# Variants of a minibinder against Candida albicans PIK1a

The target was the PIK helical domain of phosphatidylinositol 4-kinase PIK1a from Candida albicans.

Target sequence: MPVAPHELRDTIKSRDLGLFQCIDLLKQHNDNIGVHHQLVQKLYSYSYDELEFFIPQFIQLLVNFETDSMALEDFLLHYCNQFPHFSLIVFWYLQAFLFELRNEPKSYSFQTVRKFINKL

Starting binder sequence: SNLFSRSSFDENFAALLDEVARISSAREQLRRFAEFFSGNFYAETDRPADEFPAAFNREELADLFLFSVGLAFRDHPELKARATRIILAAGQ

Computed backbone of the complex, before any changes:
Amino acid sequence: MPVAPHELRDTIKSRDLGLFQCIDLLKQHNDNIGVHHQLVQKLYSYSYDELEFFIPQFIQLLVNFETDSMALEDFLLHYCNQFPHFSLIVFWYLQAFLFELRNEPKSYSFQTVRKFINKL
Amino acid sequence: SNLFSRSSFDENFAALLDEVARISSAREQLRRFAEFFSGNFYAETDRPADEFPAAFNREELADLFLFSVGLAFRDHPELKARATRIILAAGQ
């Protein structure tokens, strides 16, 4: 359910906001750049094991939810640069997306994946 | 870094290299690399685990695995070098 702006800020700052809920809010508020940046900043607070488990969802956010913001890409690159295993998982998921989209090379999703892989 | 998870990964990959060295078929060697690097994620999707590797020839698979070795073992030159030699041979 959508929440009022004050309730949203309190929810984002809550210690009880789980990673799954944070990802769900990222989907709901993708078009609100300020909320998007606050939620992406929250992602850095979760443990490595939690973040690794949800890599597929981060990739879907990156590939299927068009944005002009670099925040999510920067978050993923941060963890890819710090943790080689994280980067390997991300790389193979992105290769899977390139294969699925091989007949749509001009699509937003294909171009986004290709550009991100080049930054690895 | 996640040191514990990293240590187990390195040991498992070194064991994979020992197993692959005993395989005589280059295509089966590459299939084993695909299982290690990509298979678990495809097994968790709607796609068959071996469909993605079958879409590439041996040279293309070797290139993907060399990139993966570069990502995963950037700080482990001995393991990187060993993996590179095996993958290059299998891709020819």

All structures and outcomes here were computed rather than measured, so every effect on binding is a prediction.

## 1. F41->M, L64->F and S68->L

In the starting binder, F41 on helix 2 lay against target I89 and Y93. On helix 4, L64 touched target W92 and Q95, and S68 hydrogen-bonded to that same tryptophan.

With all three mutated, the variant was predicted to bind far worse, leaving the start as the running best. It could not be placed reliably on the target. Leucine cannot make serine's side-chain hydrogen bond, which may have contributed.

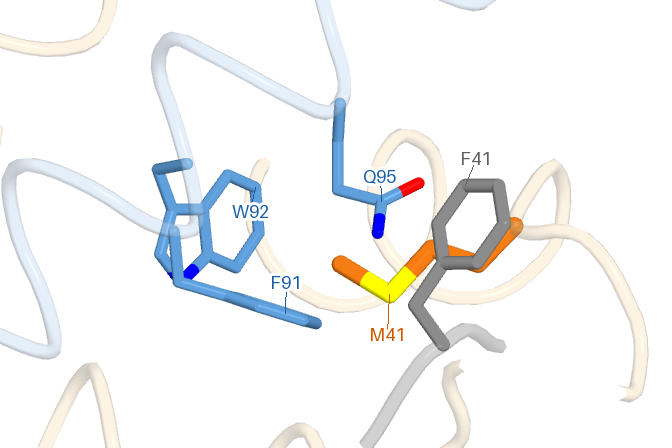
F41->M near target F91, W92 and Q95, with the old binder laid onto the new pose, the old side chain gray, the new one orange and target residues blue. In every panel, a dashed line is a polar contact in that particular model; the description keeps to bonds found in a majority of the models.

## 2. F41->I, F52->M and F67->G

This variant removed aromatic rings from binder F41, which touched target I89 and Y93; F52 on helix 3, which touched target W92, Q95 and F99; and F67 on helix 4, which touched target F91.

The modelled interface deteriorated sharply, and the variant was dropped. With no dependable pose, the contacts could not show which mutation mattered.

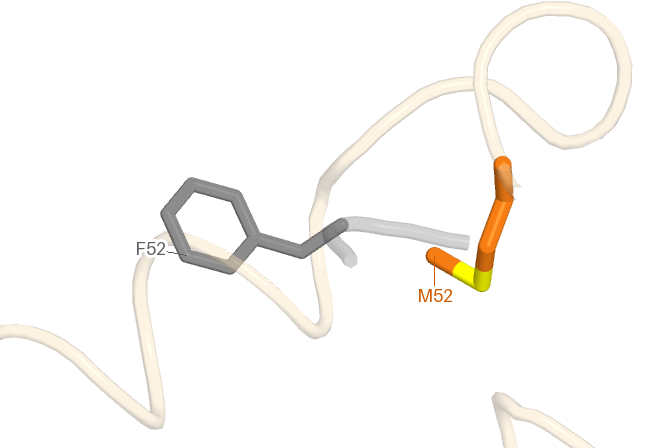
F52->M, with the old binder overlaid on the new pose and no target residue near enough to draw.

## 3. T45->W, L64->I and F67->L

Binder T45 on helix 2 had no lasting target contact, while L64 and F67 covered the target's F91, W92 and Q95.

Together these mutations were expected to hurt badly, and none was kept. The binder's position became uncertain. The bulky tryptophan or the reshaped helix 4 surface may have spoiled the fit.

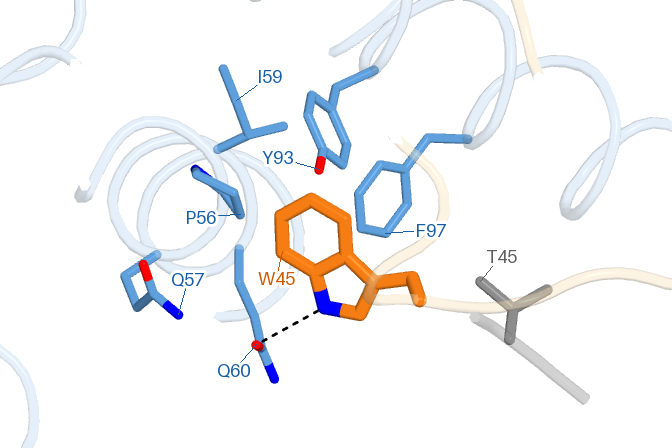
T45->W near target P56, Q57, Q60 and Y93, with the old binder overlaid on the new pose.

## 4. N40->Y, L64->F and F65->L

Binder N40 on helix 2 had no regular partner. On helix 4, L64 and F65 both rested on target W92, and L64 also reached target Q95.

The variant was predicted to bind worse, though with some doubt, and the start remained the running best. Binder Y40 found no steady contact, F64 added target F91, and L65 only grazed target W92. Thinner packing around that tryptophan may have outweighed the gains.

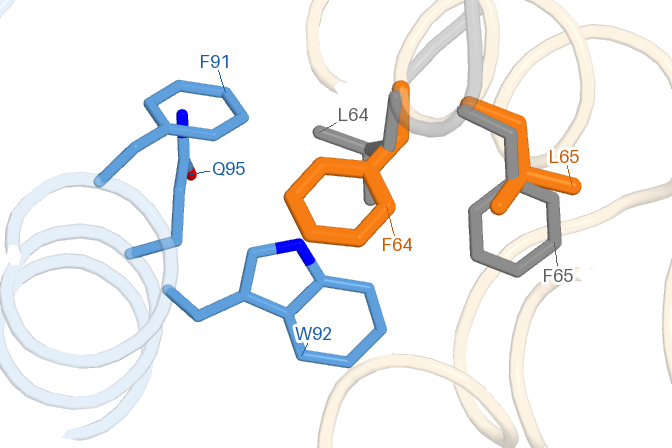
L64->F and F65->L beside target F91, W92 and Q95.

## 5. S38->F, L64->W and F67->W

Binder S38 on helix 2 sat against target W92, L64 against target W92 and Q95, and F67 against target F91. Each received a larger, aromatic side chain.

Predicted binding was far worse, so the running best stood. No trustworthy pose emerged, possibly because this patch lacked room for so much added bulk.

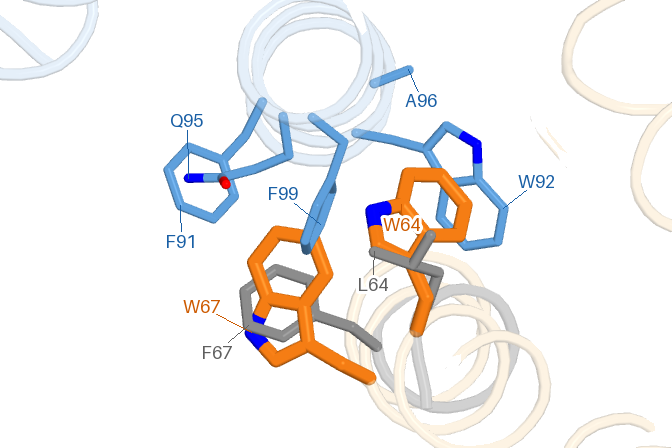
L64->W and F67->W near target F91, W92, Q95 and F99, with the old binder overlaid on the new pose.

## 6. F41->I, E44->R and F52->M

Binder E44 on helix 2 made no consistent contact. F41 touched target I89 and Y93, and F52 touched target W92, Q95 and F99.

The modelled interface improved greatly, and this variant became the running best. Binder I41 packed against target L88, W92 and Y93, and its backbone hydrogen-bonded to that tyrosine. R44 lay against target F53 and hydrogen-bonded to its backbone, while M52 kept the old ring's partners.

Arginine plausibly suited the neighborhood of acidic target E52 better than glutamate had. Variant 2 shared the other two mutations but also removed binder F67, so that comparison did not isolate E44->R.

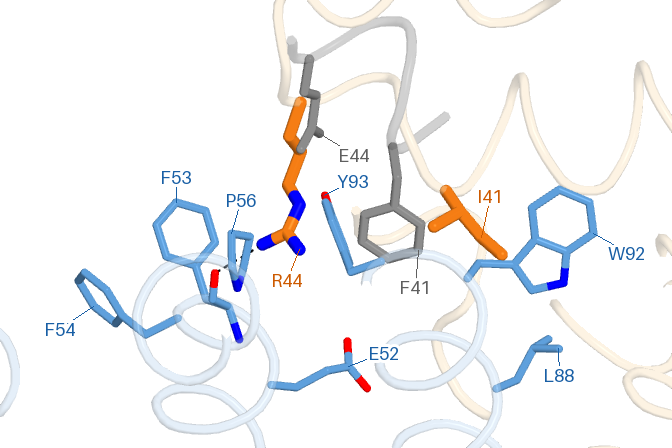
F41->I and E44->R among target E52, F53, L88, W92 and Y93.

## 7. F56->M and F67->G

In the new running best, binder loop residue F56 only brushed target Q95, whereas F67 rested on target F91 and L120.

The pair was expected to hurt severely and was not carried forward. No reliable pose remained to explain why, although glycine both removes packing surface and tends to destabilize helices.

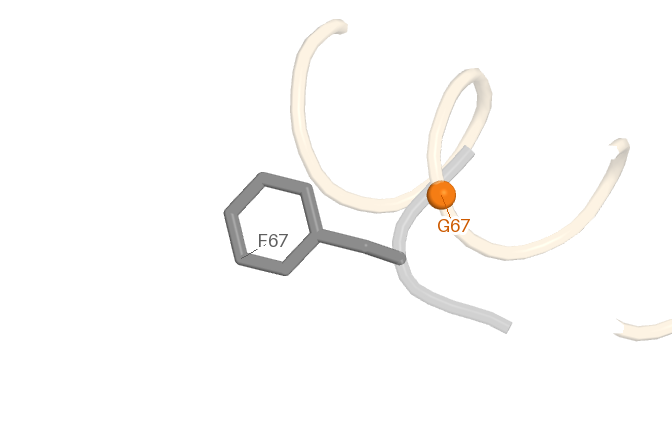
F67->G, with the old binder overlaid on the new pose and no target residue within drawing range.

## 8. N40->Y, F56->M and F67->G

Here binder N40, which lacked a steady partner, was mutated along with F56, near target Q95, and F67, against target F91 and L120.

This variant was predicted to bind far worse than the running best and was discarded. Its placement was unresolved, and adding the tyrosine had not rescued the other two mutations.

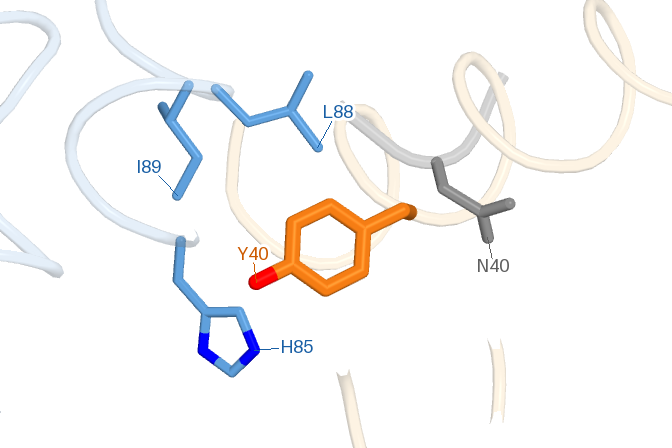
N40->Y near target H85, L88 and I89.

## 9. S1->R, F37->W and L71->S

The binder's terminal S1 had no stable contact. F37 on helix 2 touched target L88 and W92, and L71 on helix 4 touched target S87 and F91.

A large deterioration of the modelled interface followed, leaving the running best unchanged. The new contacts could not be read with confidence. Crowding at binder position 37 or lost hydrophobic packing at 71 might have been responsible.

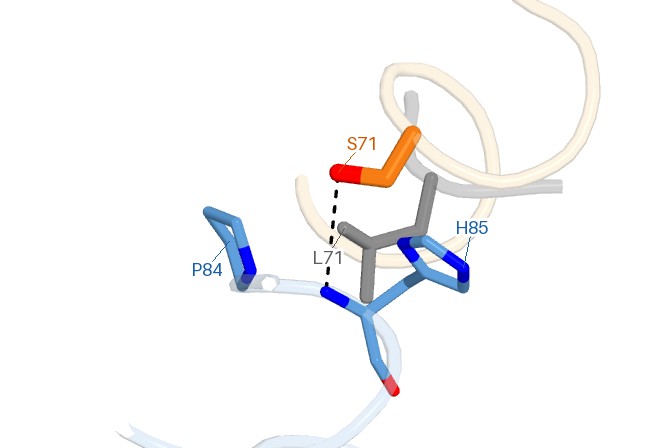
L71->S near target P84 and H85, with the old binder overlaid on the new pose.

## 10. R44->Y and T45->M

On binder helix 2, R44 touched target F53 and hydrogen-bonded to its backbone, while T45 leaned on target Y93.

Predicted binding stayed about the same, and the running best was retained. Binder Y44 met target P56 and Y93, and M45 met target Y93 and A96. Meanwhile, I41 lost its contact with target L88 and its backbone bond to target Y93. The gains and losses may simply have cancelled.

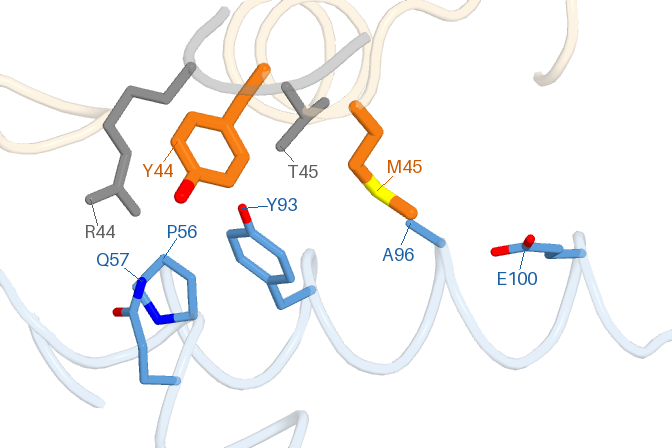
R44->Y and T45->M near target P56, Y93 and A96, with the old binder overlaid on the new pose.

## 11. D46->G, F56->M and F67->G

Binder D46, in the loop after helix 2, had no persistent contact. F56 lightly touched target Q95, and F67 covered target F91 and L120.

The variant was predicted to bind better and became the running best. Binder G46 and G67 only skimmed target F53 and F91, respectively, and M56 had no steady partner. However, R44 gained target E52 and I89, and T45 gained target P56.

This variant differed from variant 7 only by D46->G, so that mutation accounted for the reversal in this background. A more flexible loop, or the removal of a negative charge, may have let helix 2 settle differently. Binder F67 was evidently dispensable in this setting.

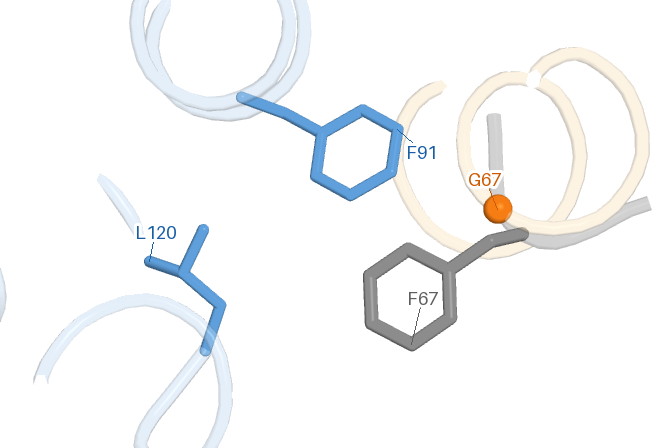
F67->G beside target F91 and L120.

## 12. M52->R, S68->L and G91->S

Binder M52 lay across target W92, Q95, A96 and F99, and S68 hydrogen-bonded to target W92. G91 on binder helix 5 had no regular contact.

The modelled interface deteriorated, and the mutations were set aside. The binder shifted, with R52 leaving target W92 and F99 and forming a salt bridge to target E100. L68 traded the hydrogen bond for packing against target L88, F91 and W92, while binder F37 lost target L88 and W92. The new interactions apparently did not repay the disruption around the tryptophan.

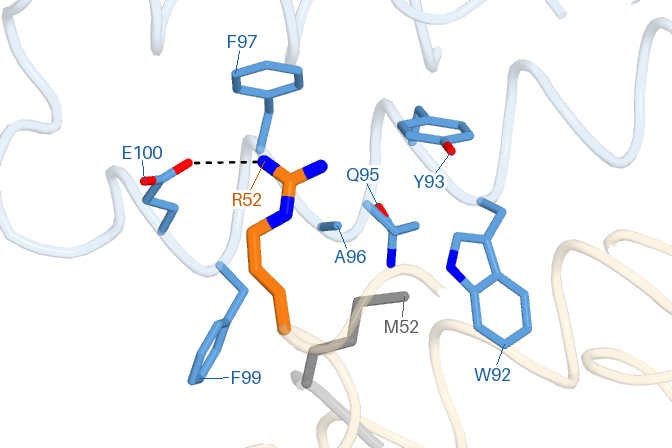
M52->R among target W92, A96, F97, F99 and E100.

## 13. R44->Y, A49->M and S68->I

By now binder R44 formed a salt bridge with target E52 and also touched target H85 and I89. Binder loop residue A49 sat against target W92 and Y93, and S68 hydrogen-bonded to target W92.

The combination was expected to hurt greatly and was rejected. Binder Y44 retained only target H85, M49 added a backbone hydrogen bond to target W92, and I68 packed against target L88, F91 and W92 without serine's bond.

The lost polar interactions were plausible causes. R44->Y had been tolerated in variant 10, but arginine then had no salt bridge to lose.

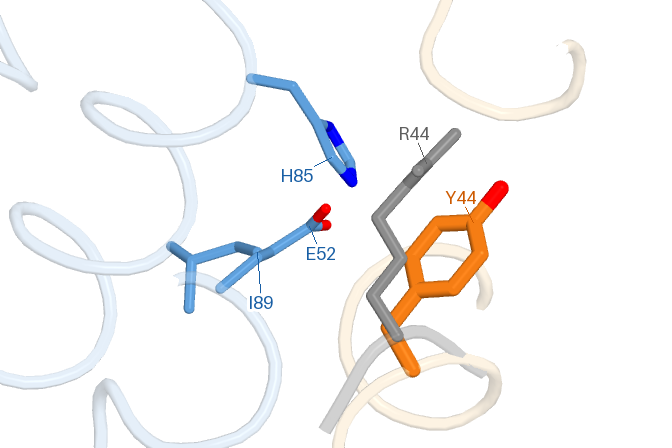
R44->Y near target E52, H85 and I89.

## 14. N40->Y and L88->E

In the running best, binder N40 made glancing contact with target H85 and L88. The binder's own L88, on helix 5, had no steady target contact.

These mutations were expected to help, and both were kept. Binder Y40 packed against target H85 and L88 and hydrogen-bonded to the histidine, while E88 found no partner. Elsewhere, binder R6 gained salt bridges to target D49 and E52 and contact with target Y48.

Tyrosine's ring and hydroxyl offered the more direct explanation, though its effect was not isolated. In variants 4 and 8 it had replaced an asparagine with no steady contact, suggesting that its value depended on how helix 2 sat.

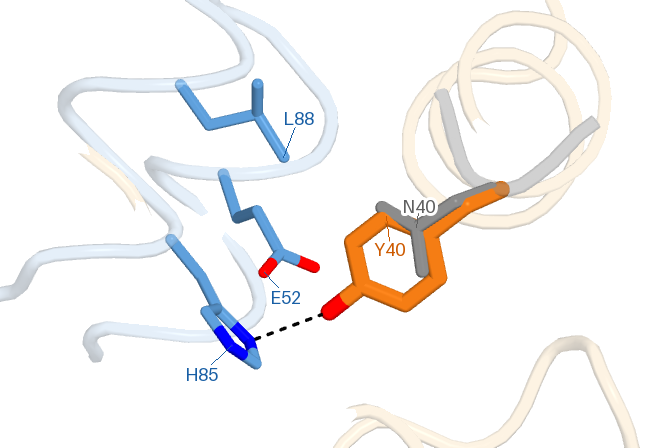
N40->Y beside target E52, H85 and L88.

## The final design and what the target wants

Variant 14 was the best overall and was predicted to bind far better than the start, with a confidently modelled interface. It carried N40->Y, F41->I, E44->R, D46->G, F52->M, F56->M, F67->G and L88->E.

Final binder sequence: SNLFSRSSFDENFAALLDEVARISSAREQLRRFAEFFSGYIYARTGRPADEMPAAMNREELADLFLGSVGLAFRDHPELKARATRIIEAAGQ

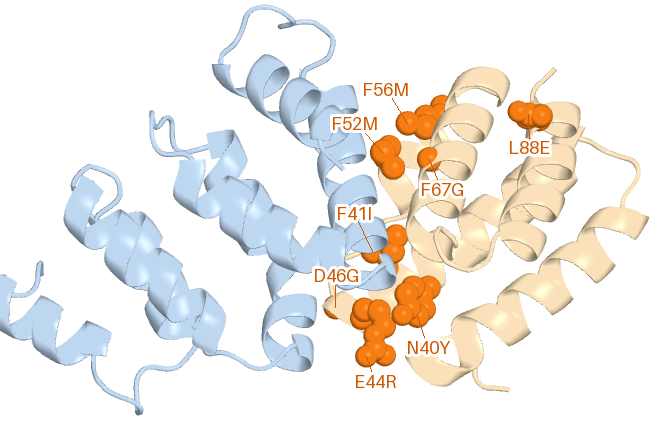
The final complex, with the target pale blue, the binder pale orange and side chains that differ from the start as orange spheres.

The predictions favored a binder that enclosed target W92 with hydrophobic side chains (F37, I41, M52, L64 and F65), a small residue at 38 and a hydrogen-bonding serine at 68. Binder M52 extended this patch to target F99, and L71 covered target F91.

Around that core, they favored arginines at binder positions 6 and 44 facing the acidic patch of target D49 and E52, a tyrosine at 40 against target H85, and a glycine in the loop at 46.

They disfavored combinations that added bulky rings around target W92, replaced binder S68 with a hydrophobic residue, put a charge at 52 or a small polar residue at 71, or removed the rings at 56 and 67 without glycine at 46. Because the mutations came in groups, most of these preferences were inferred from combinations.